# Designing a minibinder against a Bacillus cereus group HTH cro/C1-type domain-containing protein

Target sequence: MEKGSSRFRRDTWMKLIALGGSEDEFEVAYARVIGTLVRYRIEKELTQSELAERSGLSVTTISNIESLHSVPSLKNYLKYVRGLDVEFGFRKRG

Starting binder sequence: PPSEEELRRDIESLFNIIAAPIGGGNPEYREEAREIQEEALKEGSLREVYEGLFEVLEALLEQ

Backbone model:
């Protein structure tokens, strides 16, 4: 039966991307940074609550960061990244 | 395994990241994005929606 035909989820979500496109390169770059970190959390099989515990941040703070409801202070961003056990550094341009 | 609450939070986060930023406050884009999300939730379980959103995120993050 064709009940699964309405489940072209990739095509549906690609429509969402086309609708949401932003011309603000820094908003897009920021969303990509947060998206990369959320991907890492999910790949590590950590819940937001577990990450909050590891980061020393509240679950509400983690949730607001990852849902883009707030932009964290640099200090809170560093706590978030450390909770993910992600290395962070700078590369000097030549 | 994540609770239903954790799964719903992840769904919201993935959706907002994928759709971000919704066009400088353009309410038409926000409404259309909401409708797409609602339609997907009607047709799939929470886990299916989550998995689909995560797949899209992975595709977006590829260089």
């Amino acid at each position: 039966m064709e009940k699964g035909s309405s489940r072209f989820r990739r095509d549906t979500w690609m429509k969402l991307i086309a609708l949401g496109g932003s011309e603000d390169e820094f908003e897009v770059a920021y969303a990509r940074v947060i998206g990369t970190l959320v991907r890492y959390r999910i790949e590590k099989e950590l819940t937001q609550s577990e990450l909050a515990e590891r980061s020393g941040l509240s679950v509400t703070t983690i949730s607001n960061i990852e849902s883009l409801h707030s932009v964290p202070s640099l200090k809170n961003y560093l706590k978030y990244v450390r909770g993910l056990d992600v290395e962070f550094g700078f590369r000097k341009r030549g | 395994p994540p609770s239903e609450e954790e799964l719903r939070r992840d769904i919201e986060s993935l959706f907002n990241i994928i759709a971000a930023p919704i066009g400088g406050g353009n309410p038409e884009y926000r409404e259309e994005a909401r409708e797409i999300q609602e339609e997907a939730l009607k047709e799939g379980s929470l886990r299916e929606v989550y998995e689909g959103l995560f797949e899209v995120l992975e595709a977006l993050l590829e260089q």

All structures and binding outcomes described here are computed predictions, not measurements.

## Glu12→Arg/Phe15→Met

This variant ranks worse than the starting design, which remains the template, the best design so far. In the binder's first helix, Glu12 hydrogen-bonds to the target's His69, whereas arginine bonds to Ser67 instead. Residue 15 shifts from the target's Leu16 to Trp13, and binder Glu6 loses a hydrogen bond. The new contacts apparently do not repay these losses.

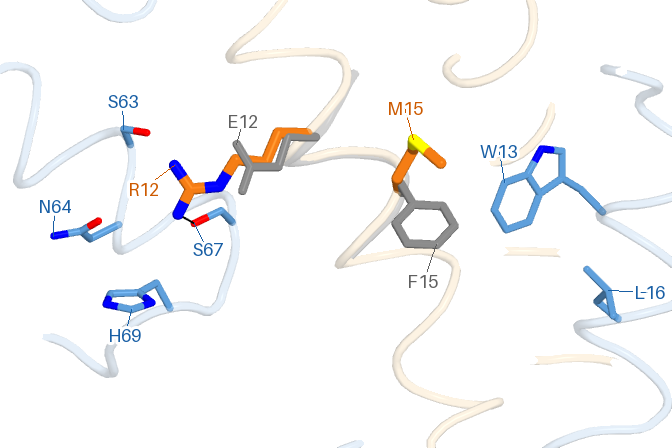
Glu12→Arg/Phe15→Met near Trp13, Leu16, Ser67 and His69, with old side chains gray, new ones orange and target residues blue. Each close-up shows one of several predicted models, with close polar atoms joined by dashes; some don't hold up in repeat predictions, and the text doesn't count them.

## Ser13→Asp/Gln37→Asn/Glu43→Leu/Glu55→Lys

These mutations are predicted to impair binding severely, and no reliable complex emerges. Of the replaced residues, only Ser13 has substantial contact, lying against the target's Glu66. Aspartate could be repelled there, although the other mutations may contribute.

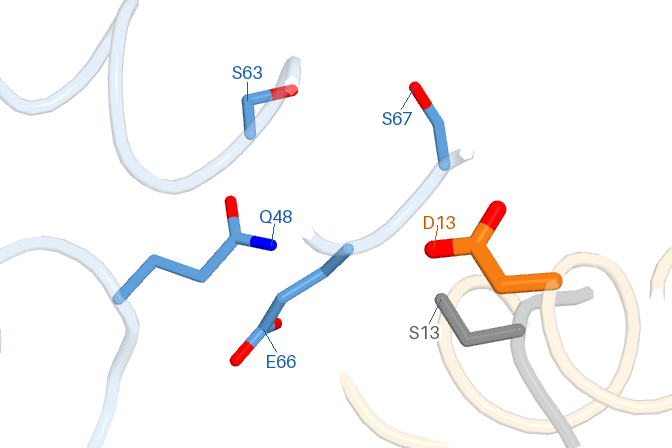
Ser13→Asp near target Gln48, Glu66 and Ser67.

## Glu6→Gln/Asp10→Leu

The variant ranks far lower, and its placement on the target is uncertain. In the template, Glu6 hydrogen-bonds to the target's Gln48 backbone and to Ser49, while Asp10 forms a salt bridge with target Arg41. Removing both carboxylates plausibly costs the first helix its polar anchor.

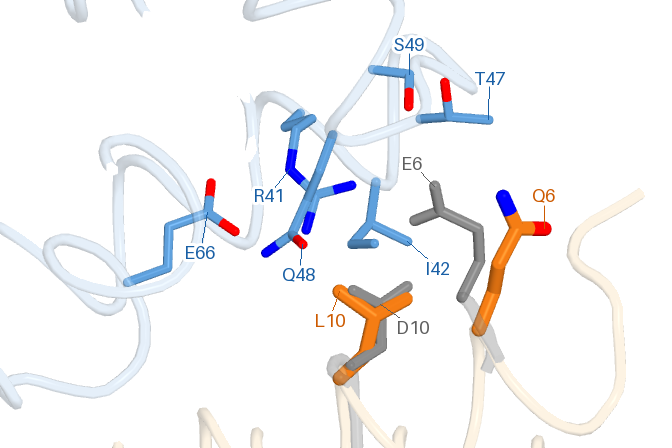
Glu6→Gln/Asp10→Leu near target Arg41, Gln48 and Ser49.

## Arg9→Ala/Ala19→Ile/Ala20→Pro/Gly52→Asp

This combination is predicted to bind worse. Alanine cannot reproduce Arg9's hydrogen bond to the target's Gln48, and binder Glu6 loses its hydrogen bonds too. The other new side chains make little contact, and proline may strain the first helix.

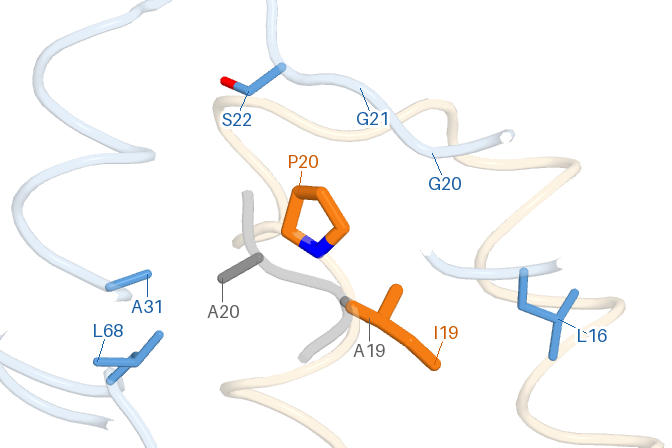
Ala19→Ile/Ala20→Pro near target Leu16, Gly20 and Ala31.

## Glu32→Trp/Glu48→Asp/Phe54→Trp/Ala59→Glu

The design ranks worse. Shortening Glu48 removes its salt bridge with the target's Arg7, although Glu59 forms one with Arg10. The tryptophans at 32 and 54 reach target Leu16 and Glu43, respectively, but binder Leu61 loses its backbone hydrogen bond to target Arg32. Added bulk need not mean a better fit.

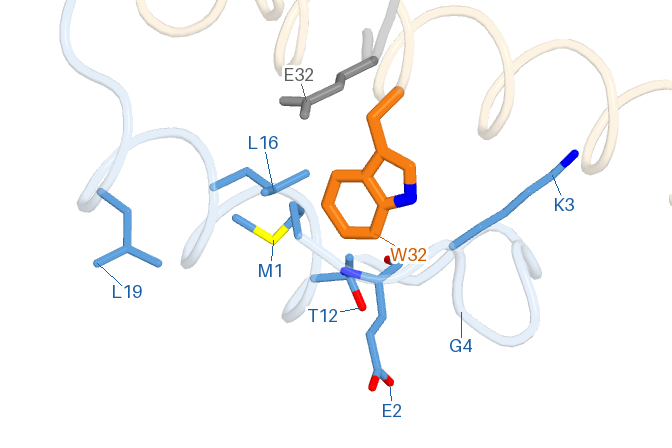
Glu32→Trp near target Thr12, Leu16 and Leu19.

## Gly23→Ala/Gly44→Leu

This pair is predicted to improve binding and becomes the template. Leu44, in a binder loop, rests against the target's Phe8, giving a hydrophobic contact that glycine lacked. Binder Glu62 also gains a salt bridge with target Arg39. Ala23 makes no lasting contact, but may stabilize the end of the first helix.

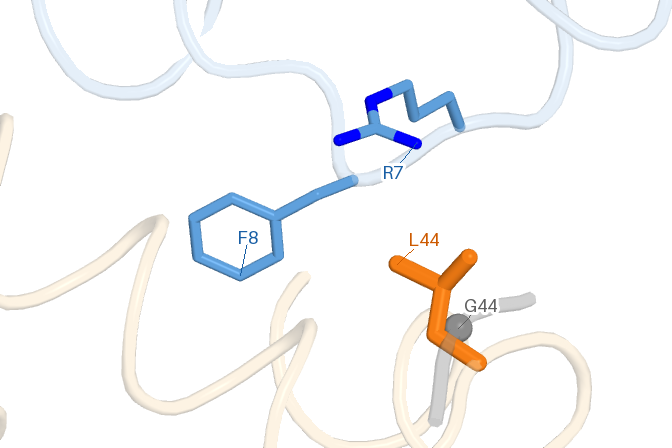
Gly44→Leu near target Arg7 and Phe8.

## Pro21→Ile/Ile22→Ala/Glu32→Lys/Glu58→Lys

The variant ranks higher, and all four mutations enter the template. Pro21 contacted the target's Val28 and Ser22, whereas isoleucine lies against Ala31 and Arg32. Lys58 packs along target Arg39 and removes a negative charge from beside Glu43. Better helix packing and less repulsion may outweigh the contacts that binder residues 22 and 32 give up.

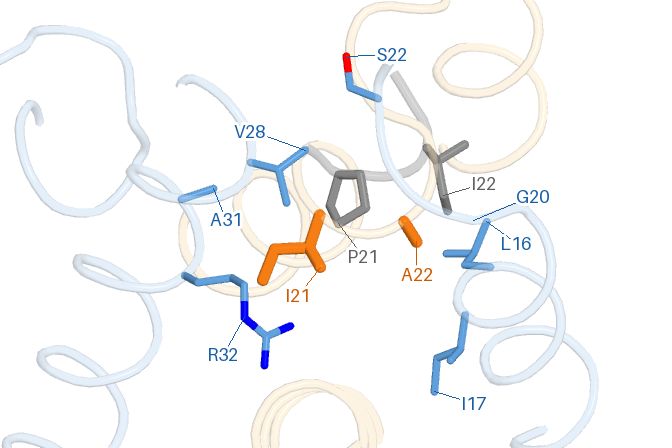
Pro21→Ile/Ile22→Ala near target Leu16, Val28, Ala31 and Arg32.

## Glu6→Lys/Arg9→Lys/Asn16→Leu/Leu44→Ile

Predicted binding is much worse. Lys6 loses glutamate's hydrogen bonds to the target's Gln48 and Ser49, and Lys9 only grazes Gln48. Leucine cannot replace Asn16's bond to the target's Ser67 backbone, while residue 44 moves from target Phe8 to Arg9. The breakdown of the first helix's hydrogen bonding is a likely cause.

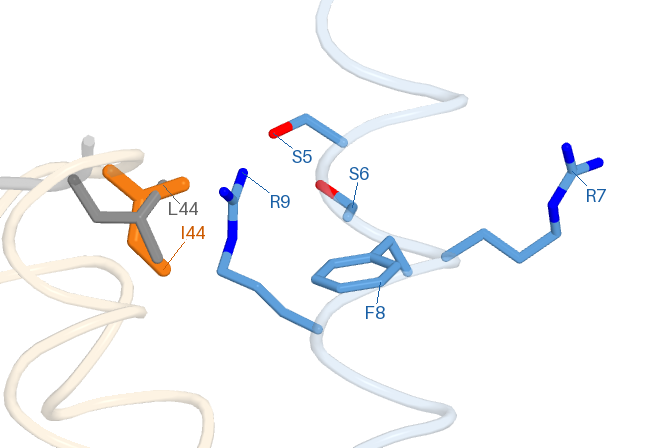
Leu44→Ile near target Phe8 and Arg9.

## Ala40→Met/Val56→Ile

The ranking is essentially unchanged, so the template stays. Met40 in the second helix reaches the target's Phe8 and Thr12. Ile56 in the third keeps valine's contact with target Trp13 but trades Ile17 for Arg9 and Thr12. This surface seems to accept larger hydrophobic groups without rewarding them.

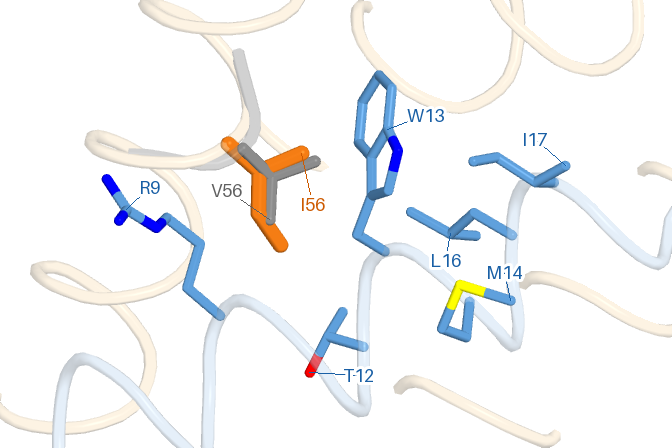
Val56→Ile near target Arg9, Thr12, Trp13 and Ile17.

## Ala33→Thr/Ala40→Leu/Leu53→His/Leu60→Ile

This variant ranks about level with the template and is not adopted. Thr33 gains contact with the target's Leu16, and Leu40 with Trp13. His53 adds a hydrogen bond to that tryptophan, while Ile60 preserves leucine's contacts with target Ile17 and Arg32. The contacts do not explain why the additions bring no gain.

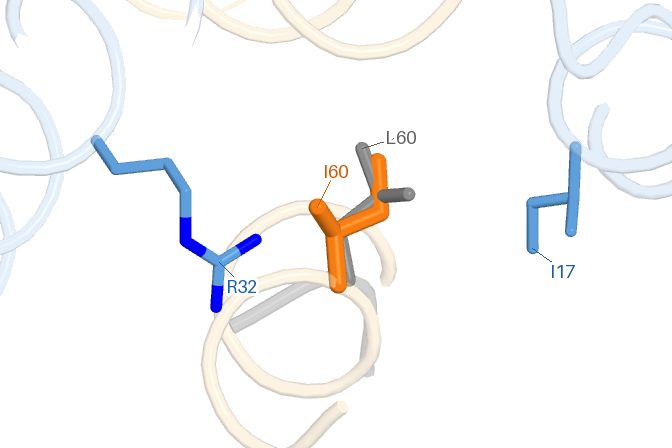
Leu60→Ile near target Ile17 and Arg32.

## Ile17→Met/Glu43→Ala/Phe54→Leu/Leu60→Phe

These mutations rank far worse, even though Ala43 picks up the target's Phe8. Leu54 loses phenylalanine's contact with target Arg39, and binder Leu14 and Lys58 also lose packing. Met17 and Phe60 keep their predecessors' partners, so any harm from them may lie in shape.

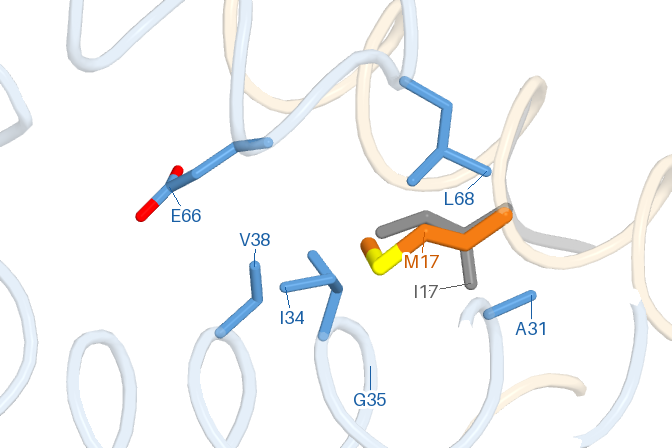
Ile17→Met near target Ile34, Gly35, Val38 and Leu68.

## Ser13→Lys/Leu60→Phe

A large impairment of binding is predicted. Lys13 gives up serine's hydrogen bond to the target's Ser67 backbone and brings positive charge near Arg41. Since acidic and basic replacements both occur in poor variants, serine's small size may matter. Phe60 again keeps its contacts, but cannot be cleared of blame.

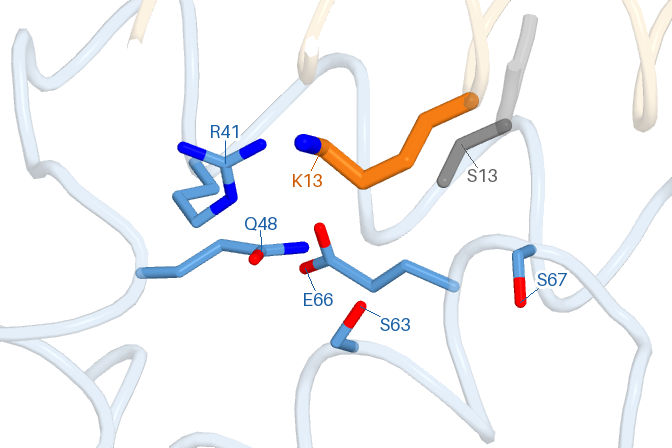
Ser13→Lys near target Arg41, Glu66 and Ser67.

## Ile21→Phe/Gln37→Phe/Gly52→Ile/Glu62→Asp

Predicted binding hardly changes, and the template is retained. Phe21 adds the target's Val28 to isoleucine's contacts, Phe37 reaches Trp13, Ile52 reaches Phe8, and Asp62 keeps the salt bridge to Arg39. Binder Leu53 loses its hold on target Trp13, which may offset the gains.

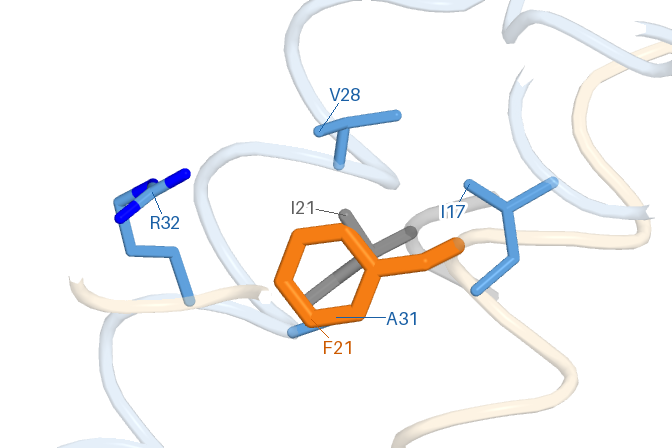
Ile21→Phe near target Val28, Ala31 and Arg32.

## Glu6→Leu/Ser13→Leu/Ile17→Tyr/Gly52→Tyr

The variant ranks much lower and yields no dependable binding arrangement. Leucine side chains cannot make the hydrogen bonds of Glu6 and Ser13. Tyrosine may also be too large for Ile17's site among the target's Ile34, Gly35, Val38 and Leu68.

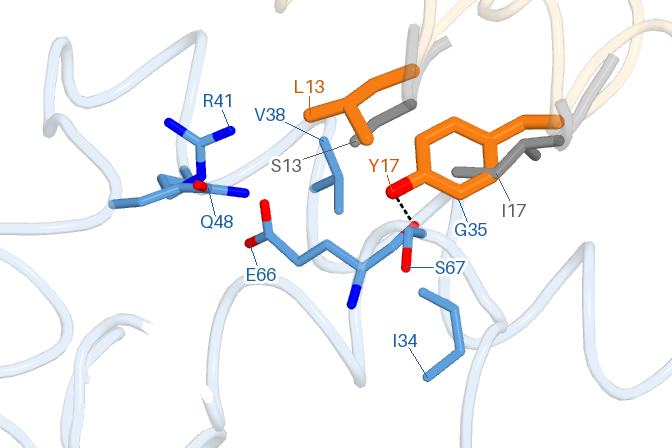
Ser13→Leu/Ile17→Tyr near target Ile34, Val38, Glu66 and Ser67.

## Tyr50→Arg/Val56→Ile

This pair ranks about the same and is not carried forward. Arginine gives up most of Tyr50's packing against the target's Ile42, while Ile56 again stays on target Trp13. Both third-helix positions appear fairly tolerant.

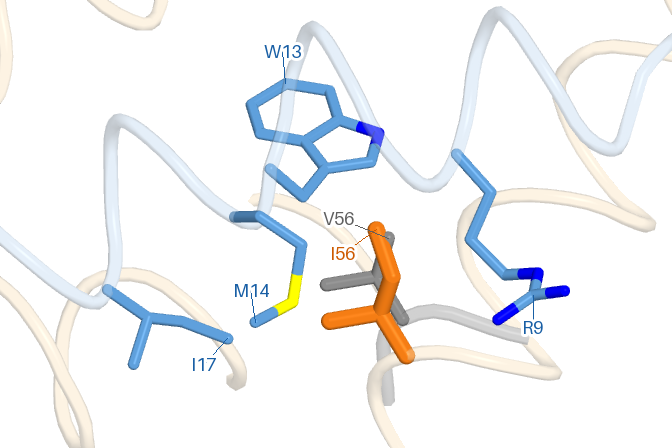
Val56→Ile near target Trp13 and Ile17.

## Glu12→Asp/Gly24→Asn

The design is predicted to bind worse, although Asn24 in a binder loop gains contact with the target's Ser22. Aspartate keeps Glu12's charge but loses the hydrogen bond to target His69 and most contact with Ser67. Together with the earlier arginine variant, this suggests that both reach and chemistry matter at position 12.

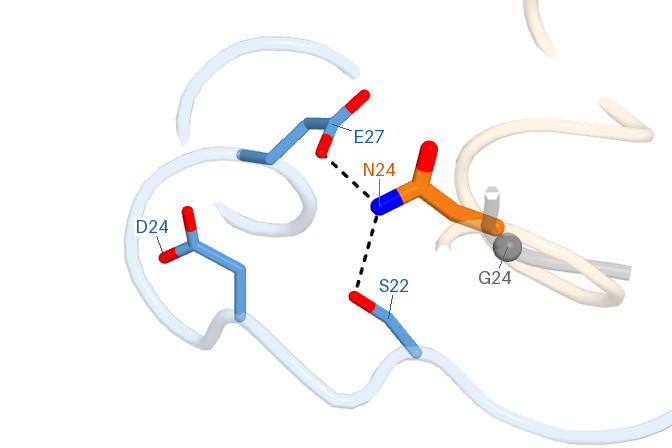
Gly24→Asn near target Ser22, Asp24 and Glu27.

## Ile17→Met/Glu62→Arg

This variant ranks far below the template. Arg62 forfeits the salt bridge with the target's Arg39 and sits near the like-charged Arg10. Met17 keeps isoleucine's partners, but binder Leu14 again loses target Ile42. That recurrence hints that methionine shifts the helix, though its effect is not isolated.

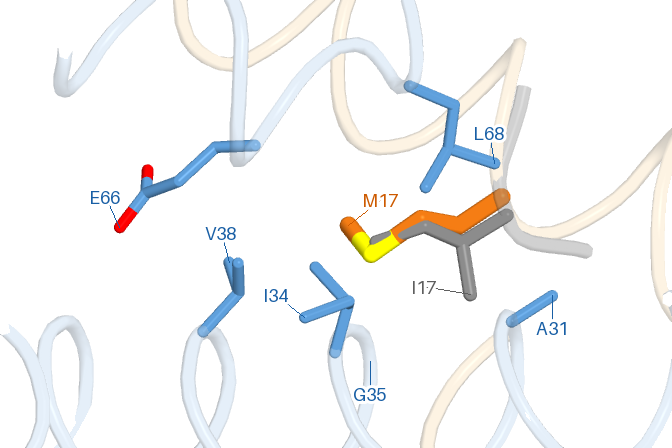
Ile17→Met near target Ile34, Gly35, Val38 and Leu68.

## The resulting design

The best design carries Pro21→Ile/Ile22→Ala/Gly23→Ala/Glu32→Lys/Gly44→Leu/Glu58→Lys. It ranks far better than the starting binder, and its interface is predicted with confidence.

Final binder sequence: PPSEEELRRDIESLFNIIAAIAAGGNPEYREKAREIQEEALKELSLREVYEGLFEVLKALLEQ

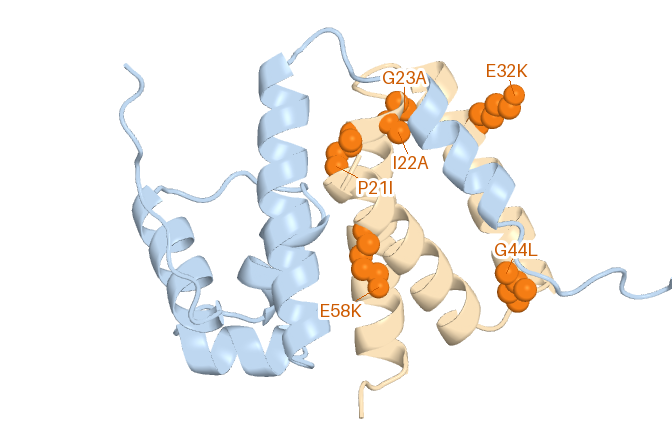
The final complex, with the target pale blue, the binder pale orange and the mutated side chains as orange spheres.

## What the target asks of a binder

The predictions favor a precisely fitted first helix, although no mutation was tested alone. Its polar contacts come from Glu6 at the target's Gln48 and Ser49, Asp10 at Arg41, Glu12 at His69, and a small Ser13 and Asn16 at the Ser67 backbone. Beside them, the branched, hydrophobic Ile17 fits against target Ile34, Gly35, Val38 and Leu68.

Elsewhere, the favored designs have a hydrophobic residue 21 against the target's Ala31 and Arg32, Leu44 against Phe8, and leucine or isoleucine at 60 against Ile17. Around target Arg39, they combine Phe54, Lys58 and an acidic residue 62. Binder positions 40, 50 and 56 appear more forgiving.

The predictions argue against replacing the first helix's hydrogen-bonding residues, enlarging Ser13, putting methionine or tyrosine at 17 or phenylalanine at 60, and reversing the charge at 62. Extra packing around the target's Trp13 brings no evident predicted gain.